Mutating a nanobody against an excisionase-family DNA binding domain

This site, on an excisionase-family DNA binding domain, sets a cluster of arginines beside exposed leucine, valine and isoleucine side chains. A binder has to accommodate positive charge and a greasy patch together, and each arginine offers both a charged tip and a hydrocarbon stem.

Target sequence: MTKEIFLSGMTADQLSEMIRESLRNELRQLHPEPSAETPNYLTRRETARRLRISLVTLNDWVNRGRIRAHKIGGRVLFCDSDVEAALHRIVPIKSR

Starting nanobody: QVQLVETGGGLVQPGGSLKLSCAASGSTDNIEETGWYRQAPGKQRELVATMDIEGFINSEDSVKGRFTISRDNAKNTVYLQMNSLKPEDTAVYYCNAAKYDGNTKPYWGQGTQVTVSS

Structure prediction before any mutation:
Amino acid sequence: MTKEIFLSGMTADQLSEMIRESLRNELRQLHPEPSAETPNYLTRRETARRLRISLVTLNDWVNRGRIRAHKIGGRVLFCDSDVEAALHRIVPIKSR
Amino acid sequence: QVQLVETGGGLVQPGGSLKLSCAASGSTDNIEETGWYRQAPGKQRELVATMDIEGFINSEDSVKGRFTISRDNAKNTVYLQMNSLKPEDTAVYYCNAAKYDGNTKPYWGQGTQVTVSS
């Protein structure tokens, strides 16, 4: 189990910004592509807000393959292009 | 573990109002979203309204303007004010809290019945 200590005293926005910057740096190190676009990654909360769904529904969409999640450095992130593609298919989904 | 207890359901006439409450207890750290879902007999559970820790609200279109989600952080309680109730709002209303520790883990209350009947 991930220890609760690692998130104490930090807002979700602060954590999200730290993850986004860390991801960008890690991608640059792993793919020093001279012509490559730098993918814009979104956190779970940013993705849910853009899609106008709950985090529970987003998790259900990932499990059902409706949207692809990327695991980078132990973080779950979403490519901007995949989120935009999901917007064109968005249908409210009820979850349990 | 999070325990959620809903209150405030009941029988109400069309056009009436109810206010649901959901008190959370237990390990409430790392809750990143709370909200309400409902399930009518023979139907799947559907989202009604959610609020994240920054106060961003997501509501189902059919309840916008009629239902308002709010939260009292000091009491670890989320509310659903339901106005202009219609017979199609009849359902069991479930409180939800989503925790994150590498995976999203939803917690659910036992539900409270809301019946709108003329």
């Amino acid at each position: 189990m991930t220890k609760e200590i690692f998130l104490s005293g930090m807002t979700a926005d602060q954590l999200s910004e730290m993850i986004r910057e860390s991801l960008r740096n890690e991608l640059r190190q792993l793919h020093p592509e001279p012509s490559a676009e730098t993918p814009n990654y979104l956190t779970r909360r940013e993705t849910a807000r853009r899609l106008r769904i709950s985090l529970v529904t987003l998790n259900d969409w990932v499990n059902r393959g409706r949207i692809r999640a990327h695991k980078i450095g132990g973080r779950v992130l979403f490519c901007d292009s995949d989120v935009e593609a999901a917007l064109h298919r968005i249908v409210p989904i009820k979850s349990r | 573990q999070v325990q959620l207890v809903e209150t405030g359901g009941g029988l109400v006439q069309p056009g009436g109002s109810l206010k649901l409450s959901c008190a959370a207890s237990g390990s409430t750290d790392n809750i990143e979203e709370t909200g309400w879902y409902r399930q009518a007999p023979g139907k799947q559970r559907e989202l009604v309204a959610t609020m994240d820790i920054e106060g961003f609200i997501n509501s189902e279109d059919s309840v916008k303007g009629r239902f308002t989600i709010s939260r009292d952080n000091a009491k670890n309680t989320v509310y659903l004010q339901m106005n202009s109730l219609k017979p199609e709002d009849t359902a069991v209303y479930y409180c939800n809290a989503a925790k994150y520790d590498g995976n999203t883990k939803p917690y659910w209350g036992q539900g409270t019945q809301v019946t709108v009947s003329s």

All structures and effects on binding here are computed, with outcomes reflecting a prediction model's judgment of the interface rather than measurement. Numbering is sequential along each chain, without an antibody scheme. Each design is made from the best so far, the parent, and compared with it.

1. Glu33Gln/Asn58Phe/Gly102Tyr is predicted to destabilize the complex greatly. In the parent, Glu33 lies against target Ser54 and Leu55 and hydrogen-bonds to the Leu55 backbone, Asn58 bonds to the backbone of target Arg52, and Gly102 has no steady contact. The mutant cannot be placed reliably, and no single mutation can be blamed.

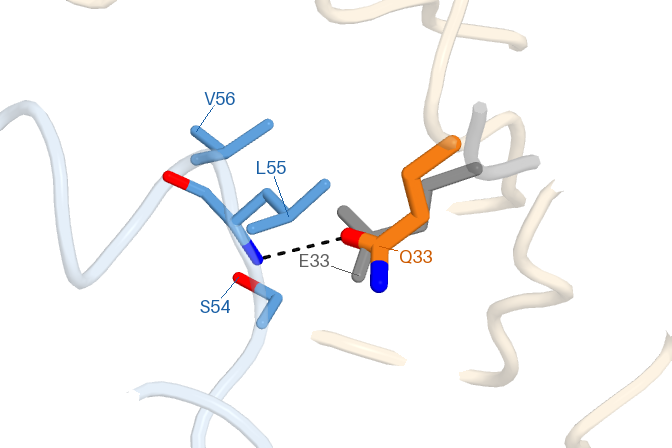
Glu33Gln near target Ser54, Leu55 and Val56, with the old side chain gray, the new one orange and target residues blue. Dashes in these pictures mark polar contacts in a single prediction; only those that persist from model to model count as bonds in the text.

2. Ala98Met/Tyr100Asp is disfavored by the calculation. In the parent's CDR3, Ala98 grazes target Val56 and Tyr100 rests on target Arg44. The pair adds bulk at one position and trades a ring for a charge at the other, but the binding mode becomes too uncertain to interpret.

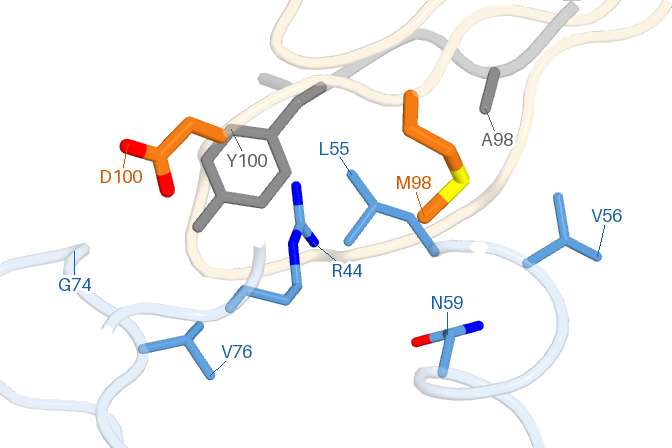
Ala98Met/Tyr100Asp with target Arg44, Leu55, Val56 and Asn59.

3. With Ile53Gly/Thr104Ile, the modelled interface is essentially unchanged in quality. Glycine gives up most of the binder's Ile53 contact with target Arg45. Ile104 loses threonine's hydrogen bond to target Arg44 but lies against Arg44, Leu55 and Asn59. Gains and losses may cancel, and the starting sequence remains the parent.

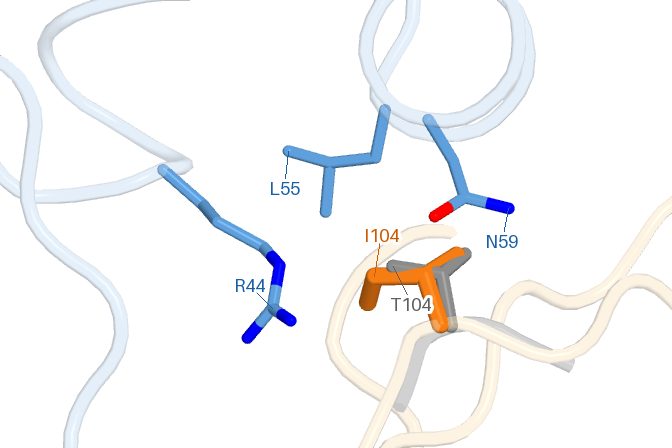
Thr104Ile with target Arg44, Leu55 and Asn59.

4. Asp52Gln/Thr104Leu is predicted to stabilize the complex and becomes the parent. The nanobody shifts, and CDR2 position 52 exchanges its salt bridge with target Arg49 for contact with target Leu55. Leu104 covers target Leu55, Val56 and Asn59, while binder Glu32 gains a salt bridge to target Arg45. Better burial of the greasy patch is plausible, though neither mutation is isolated.

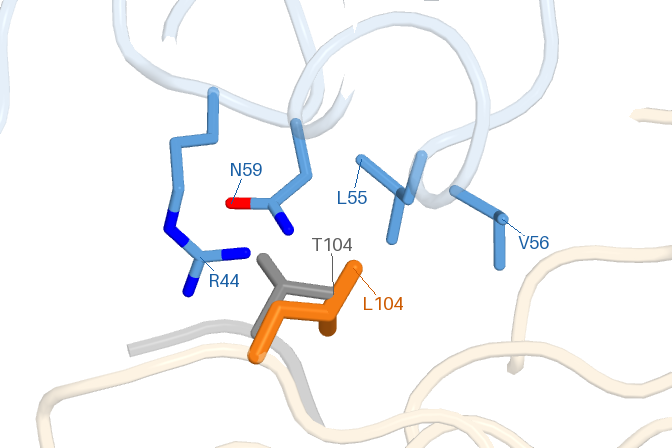
Thr104Leu with target Arg44, Leu55, Val56 and Asn59.

5. Asn58Trp makes the modelled interface deteriorate sharply. The parent's Asn58 hydrogen-bonds to the backbone of target Arg52 and touches target Ile53. The mutant has no dependable placement, perhaps because a rigid indole is too large beside this target loop.

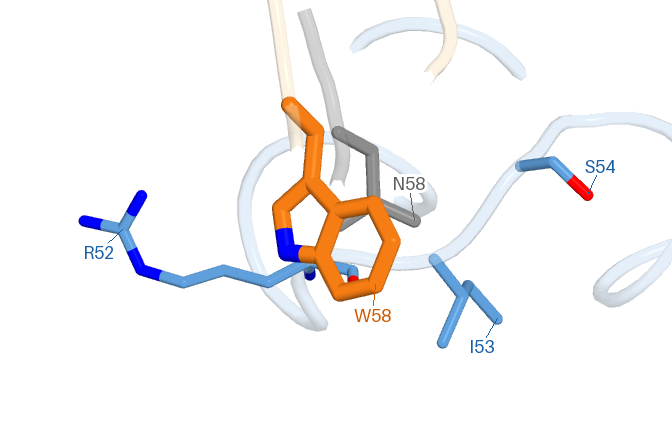
Asn58Trp with target Arg52, Ile53 and Ser54.

6. Phe56Gly is predicted to destabilize the complex. The CDR2 ring lies against target Arg49, which glycine hardly reaches, and binder Glu33 also loses a hydrogen bond to the backbone of target Val56. An aromatic face suits arginine's stem and flat tip, so removing it probably costs useful packing.

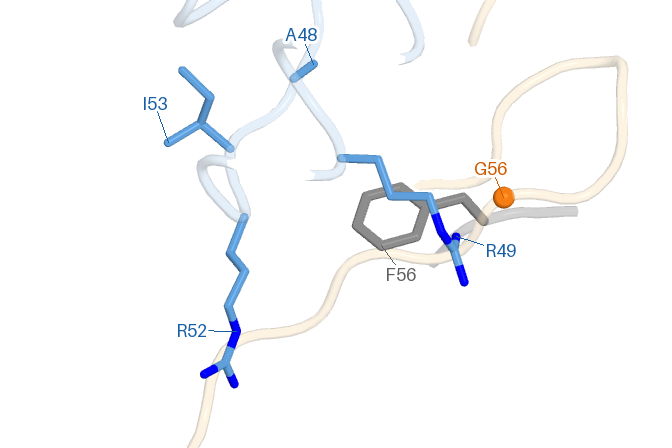
Phe56Gly with target Ala48, Arg49, Arg52 and Ile53.

7. The calculation strongly disfavors Glu32Tyr/Glu33Leu/Tyr100Trp. It removes Glu32's salt bridges to target Arg44 and Arg45 and Glu33's hydrogen bonds to the target backbone, and enlarges the ring beside Arg44. No credible arrangement emerges, so lost polar contacts and added bulk cannot be told apart.

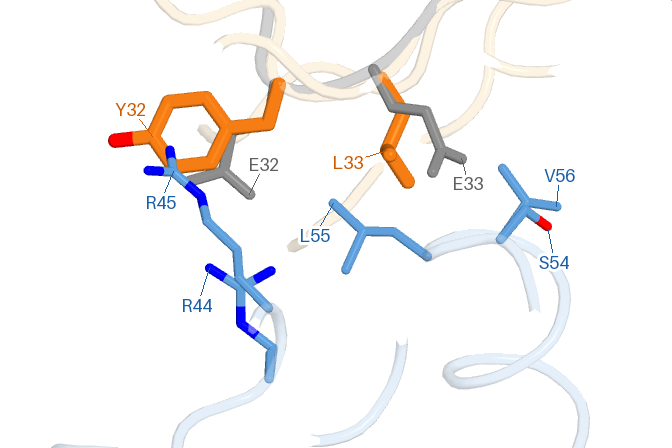
Glu32Tyr/Glu33Leu laid onto the parent's pose, with target Arg44, Arg45, Ser54, Leu55 and Val56.

8. With Phe56Arg, the modelled interface deteriorates. A positive side chain replaces the ring that rests on target Arg49, and the nanobody's position becomes uncertain. Charge repulsion could contribute, but the glycine result suggests that losing the ring is itself a cost.

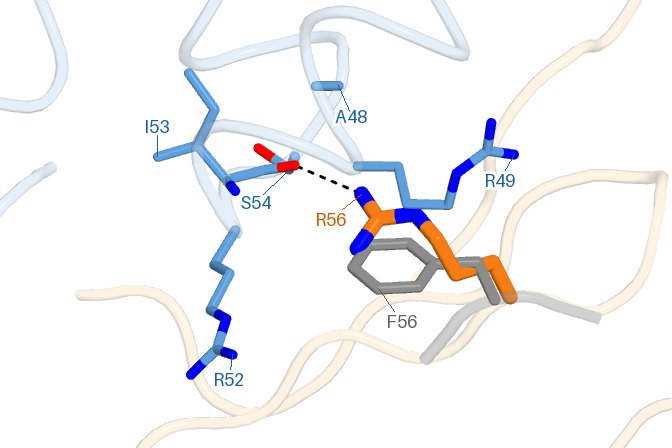
Phe56Arg with target Ala48, Arg49, Arg52 and Ile53.

9. Ala98Ile is predicted to be severely destabilizing. Alanine only brushes target Val56, which might suggest space to fill, yet the isoleucine mutant finds no settled binding mode. Its branch close to the backbone may be a poor fit here.

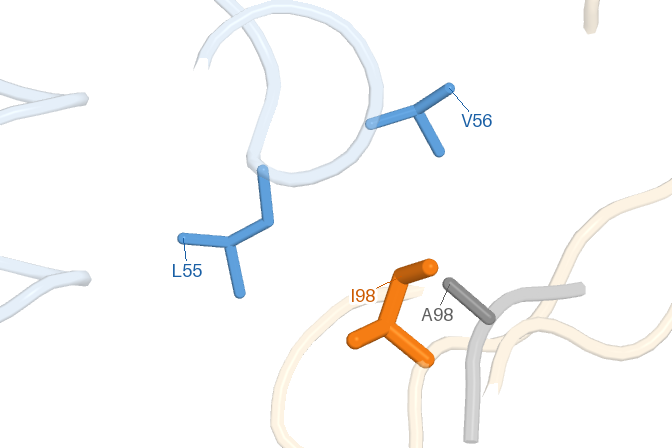
Ala98Ile with target Leu55 and Val56.

10. Ala98Met/Tyr100Asp, now on the parent containing Gln52 and Leu104, is favored by the calculation and carried forward. Met98 reaches target Leu55 and Val56, and Asp100 forms a salt bridge with target Arg44 as binder Glu32 loses its own. A flexible, unbranched chain may fit where isoleucine does not. The same pair is disfavored in design 2, so its value depends on the background, possibly through the shifted pose.

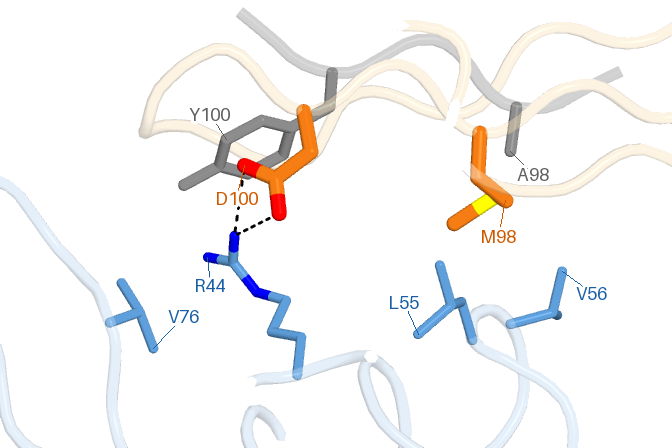
Ala98Met/Tyr100Asp with target Arg44, Leu55, Val56 and Val76.

11. Glu32Ala improves the modelled interface and joins the parent. This CDR1 position loses its salt bridge to target Arg45 but still touches that residue, while binder Gln52 gains packing and a hydrogen bond with target Arg49. The smaller side chain may let CDR2 settle more closely, outweighing the lost charge pair.

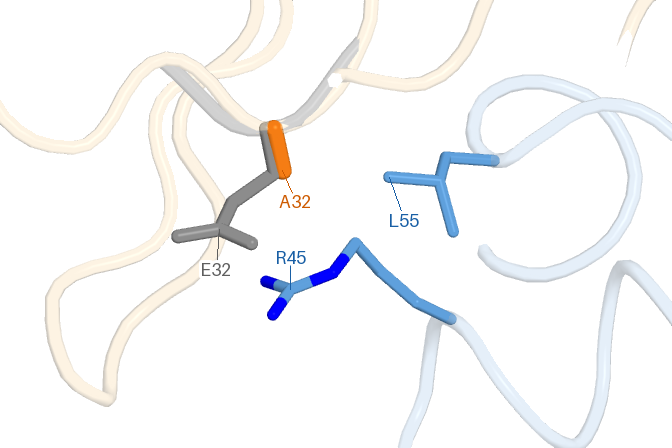
Glu32Ala with target Arg45 and Leu55.

12. Phe56Trp/Asn103Ser is predicted to destabilize the complex. Trp56 meets target Arg49 and Arg52 just as phenylalanine does, and Ser103 adds a backbone hydrogen bond to target Arg44, which asparagine only skims. Other polar contacts appear, while packing against target Arg44, Ile53 and Ser54 is reduced. The contacts do not clearly explain the result.

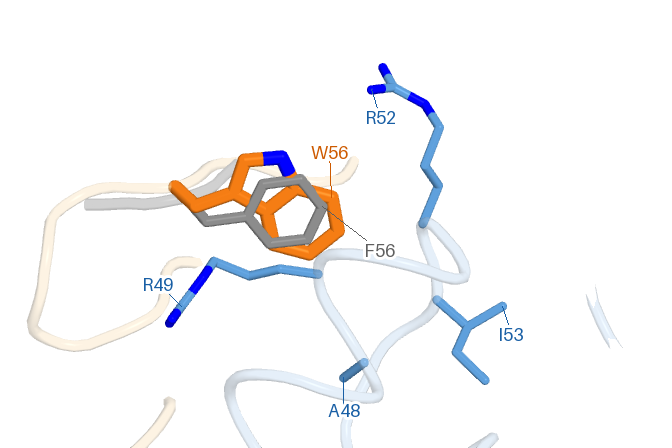
Phe56Trp with target Ala48, Arg49, Arg52 and Ile53.

13. Gln52Glu/Leu104Asp is heavily disfavored by the calculation. In this parent, Gln52 hydrogen-bonds to target Arg49 and the backbone of target Arg45, while Leu104 sits against target Arg44 and Asn59. The mutant cannot be docked convincingly. Glutamate lacks the amide's hydrogen-bond donor, and aspartate puts charge where a hydrocarbon fits, so either could be responsible.

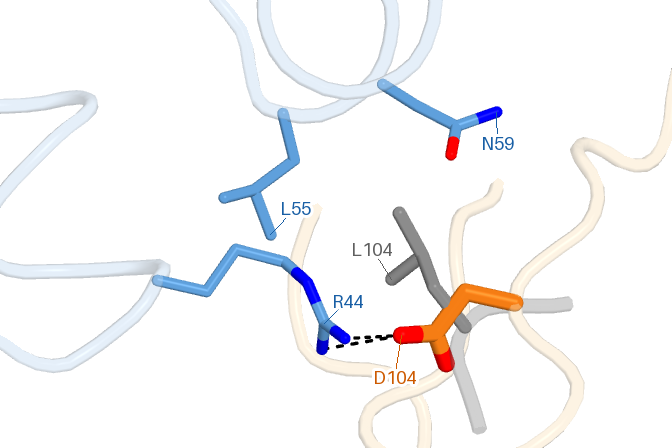
Leu104Asp with target Arg44, Leu55 and Asn59.

14. The modelled interface deteriorates with Asn58Arg. Arginine keeps the hydrogen bond to the backbone of target Arg52 and lies along that residue, but contact with target Ile53 goes, as does binder Phe56's contact with Arg52. The long cation may displace the ring while bringing like charges together.

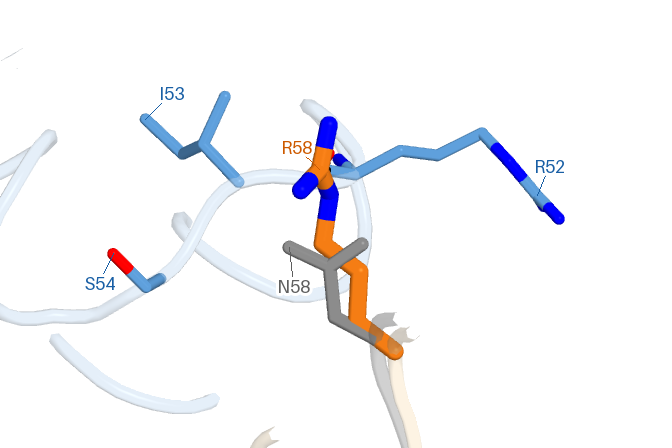
Asn58Arg with target Arg52, Ile53 and Ser54, the parent laid onto the new pose.

15. Glu33Pro is predicted to destabilize the complex drastically. Proline cannot reproduce glutamate's hydrogen bond to the backbone of target Leu55, and it may also distort CDR1 beside target Ser54. The mutant's placement is unresolved, leaving both explanations open.

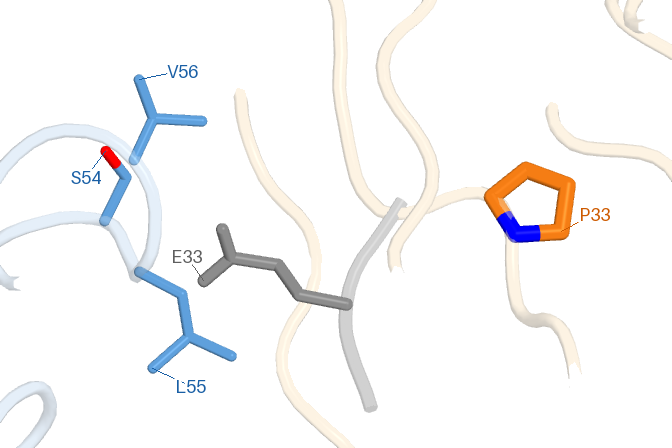
Glu33Pro laid onto the parent's pose, with target Ser54, Leu55 and Val56.

16. Phe56Trp/Asn58Leu/Lys99Ile is favored by the calculation and becomes the parent. Trp56 keeps the ring's contacts with target Arg49 and Arg52. Leu58 gives up the backbone hydrogen bond and nestles against target Arg52, Ile53 and Ser54, suggesting that a medium-sized hydrocarbon suits this loop. Position 99 has no steady contact before or after, though it loses a positive charge. Credit belongs to the set, especially as Trp56 also appears in the disfavored design 12.

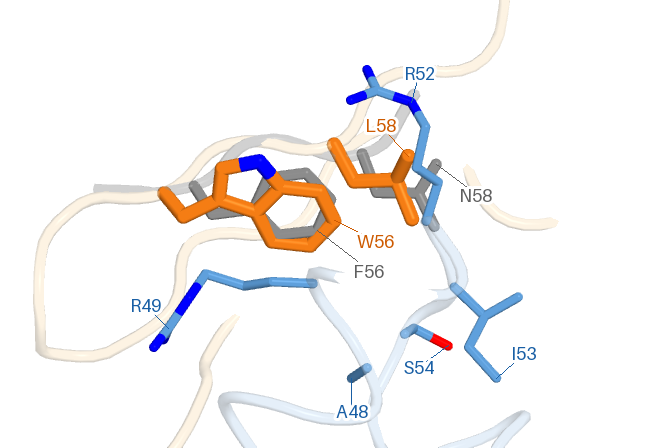
Phe56Trp/Asn58Leu with target Arg49, Arg52, Ile53 and Ser54.

17. With Ile53Asp, the modelled interface deteriorates. The binder's aspartate forms a salt bridge with target Arg45 in place of isoleucine's packing, but binder Gln52 loses its hydrogen bond to the Arg45 backbone and binder Glu54 loses packing there. Glu54 already pairs with this arginine, so another acid may add less than it disrupts.

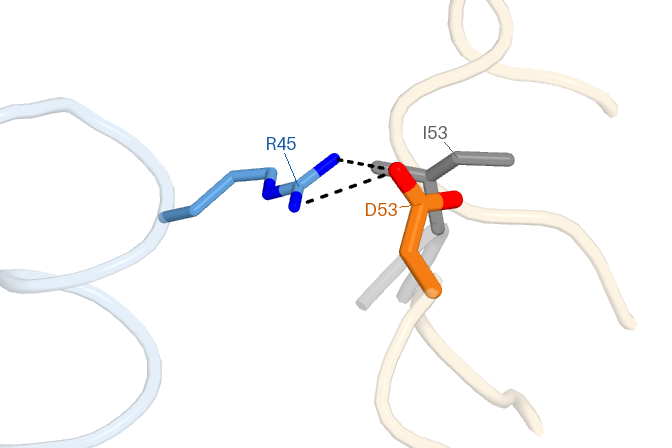
Ile53Asp with target Arg45.

Design 16 is the best overall, with a confidently modelled interface that is predicted to be far better than the starting one. It carries Glu32Ala/Asp52Gln/Phe56Trp/Asn58Leu/Ala98Met/Lys99Ile/Tyr100Asp/Thr104Leu.

Final nanobody: QVQLVETGGGLVQPGGSLKLSCAASGSTDNIAETGWYRQAPGKQRELVATMQIEGWILSEDSVKGRFTISRDNAKNTVYLQMNSLKPEDTAVYYCNAMIDDGNLKPYWGQGTQVTVSS

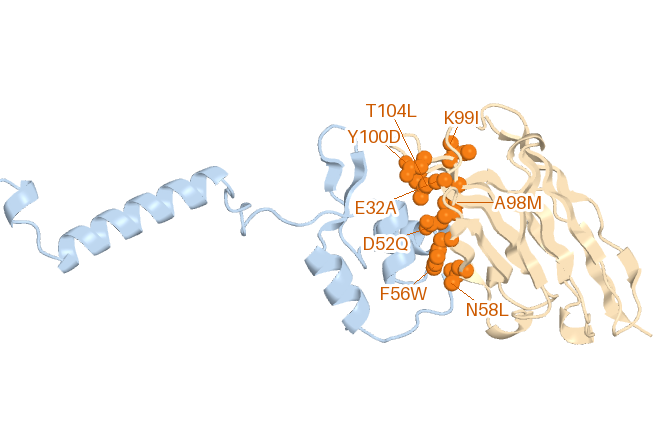
The final complex, with the target pale blue, the binder pale orange and side chains that differ from the start as orange spheres.

The predictions favor a few well-placed acids surrounded by close packing. Binder Glu54 pairs with target Arg45 and Arg49, and binder Asp100 with target Arg44. Around those arginines, the preferred nanobody has a small residue at 32, a neutral amide at 52, a hydrocarbon at 53, an aromatic ring at 56 and leucine at 104. Its Leu58 covers the target's Arg52 to Ser54 loop, and Met98 covers target Leu55 and Val56, helped at Val56 by framework Tyr37 and Trp108. Binder Glu33 keeps its hydrogen bond to the target backbone. Several of these residues arrive in combinations, so their separate contributions are uncertain.

The calculations argue against arginine at binder positions 56 or 58, glycine at 56, tryptophan at 58, isoleucine at 98 and proline at 33. They also discourage adding acids wherever an arginine is near, whether at 53 or at 52 and 104 together. On this target, a salt bridge appears worthwhile only when the neighboring packing and hydrogen bonds can coexist with it.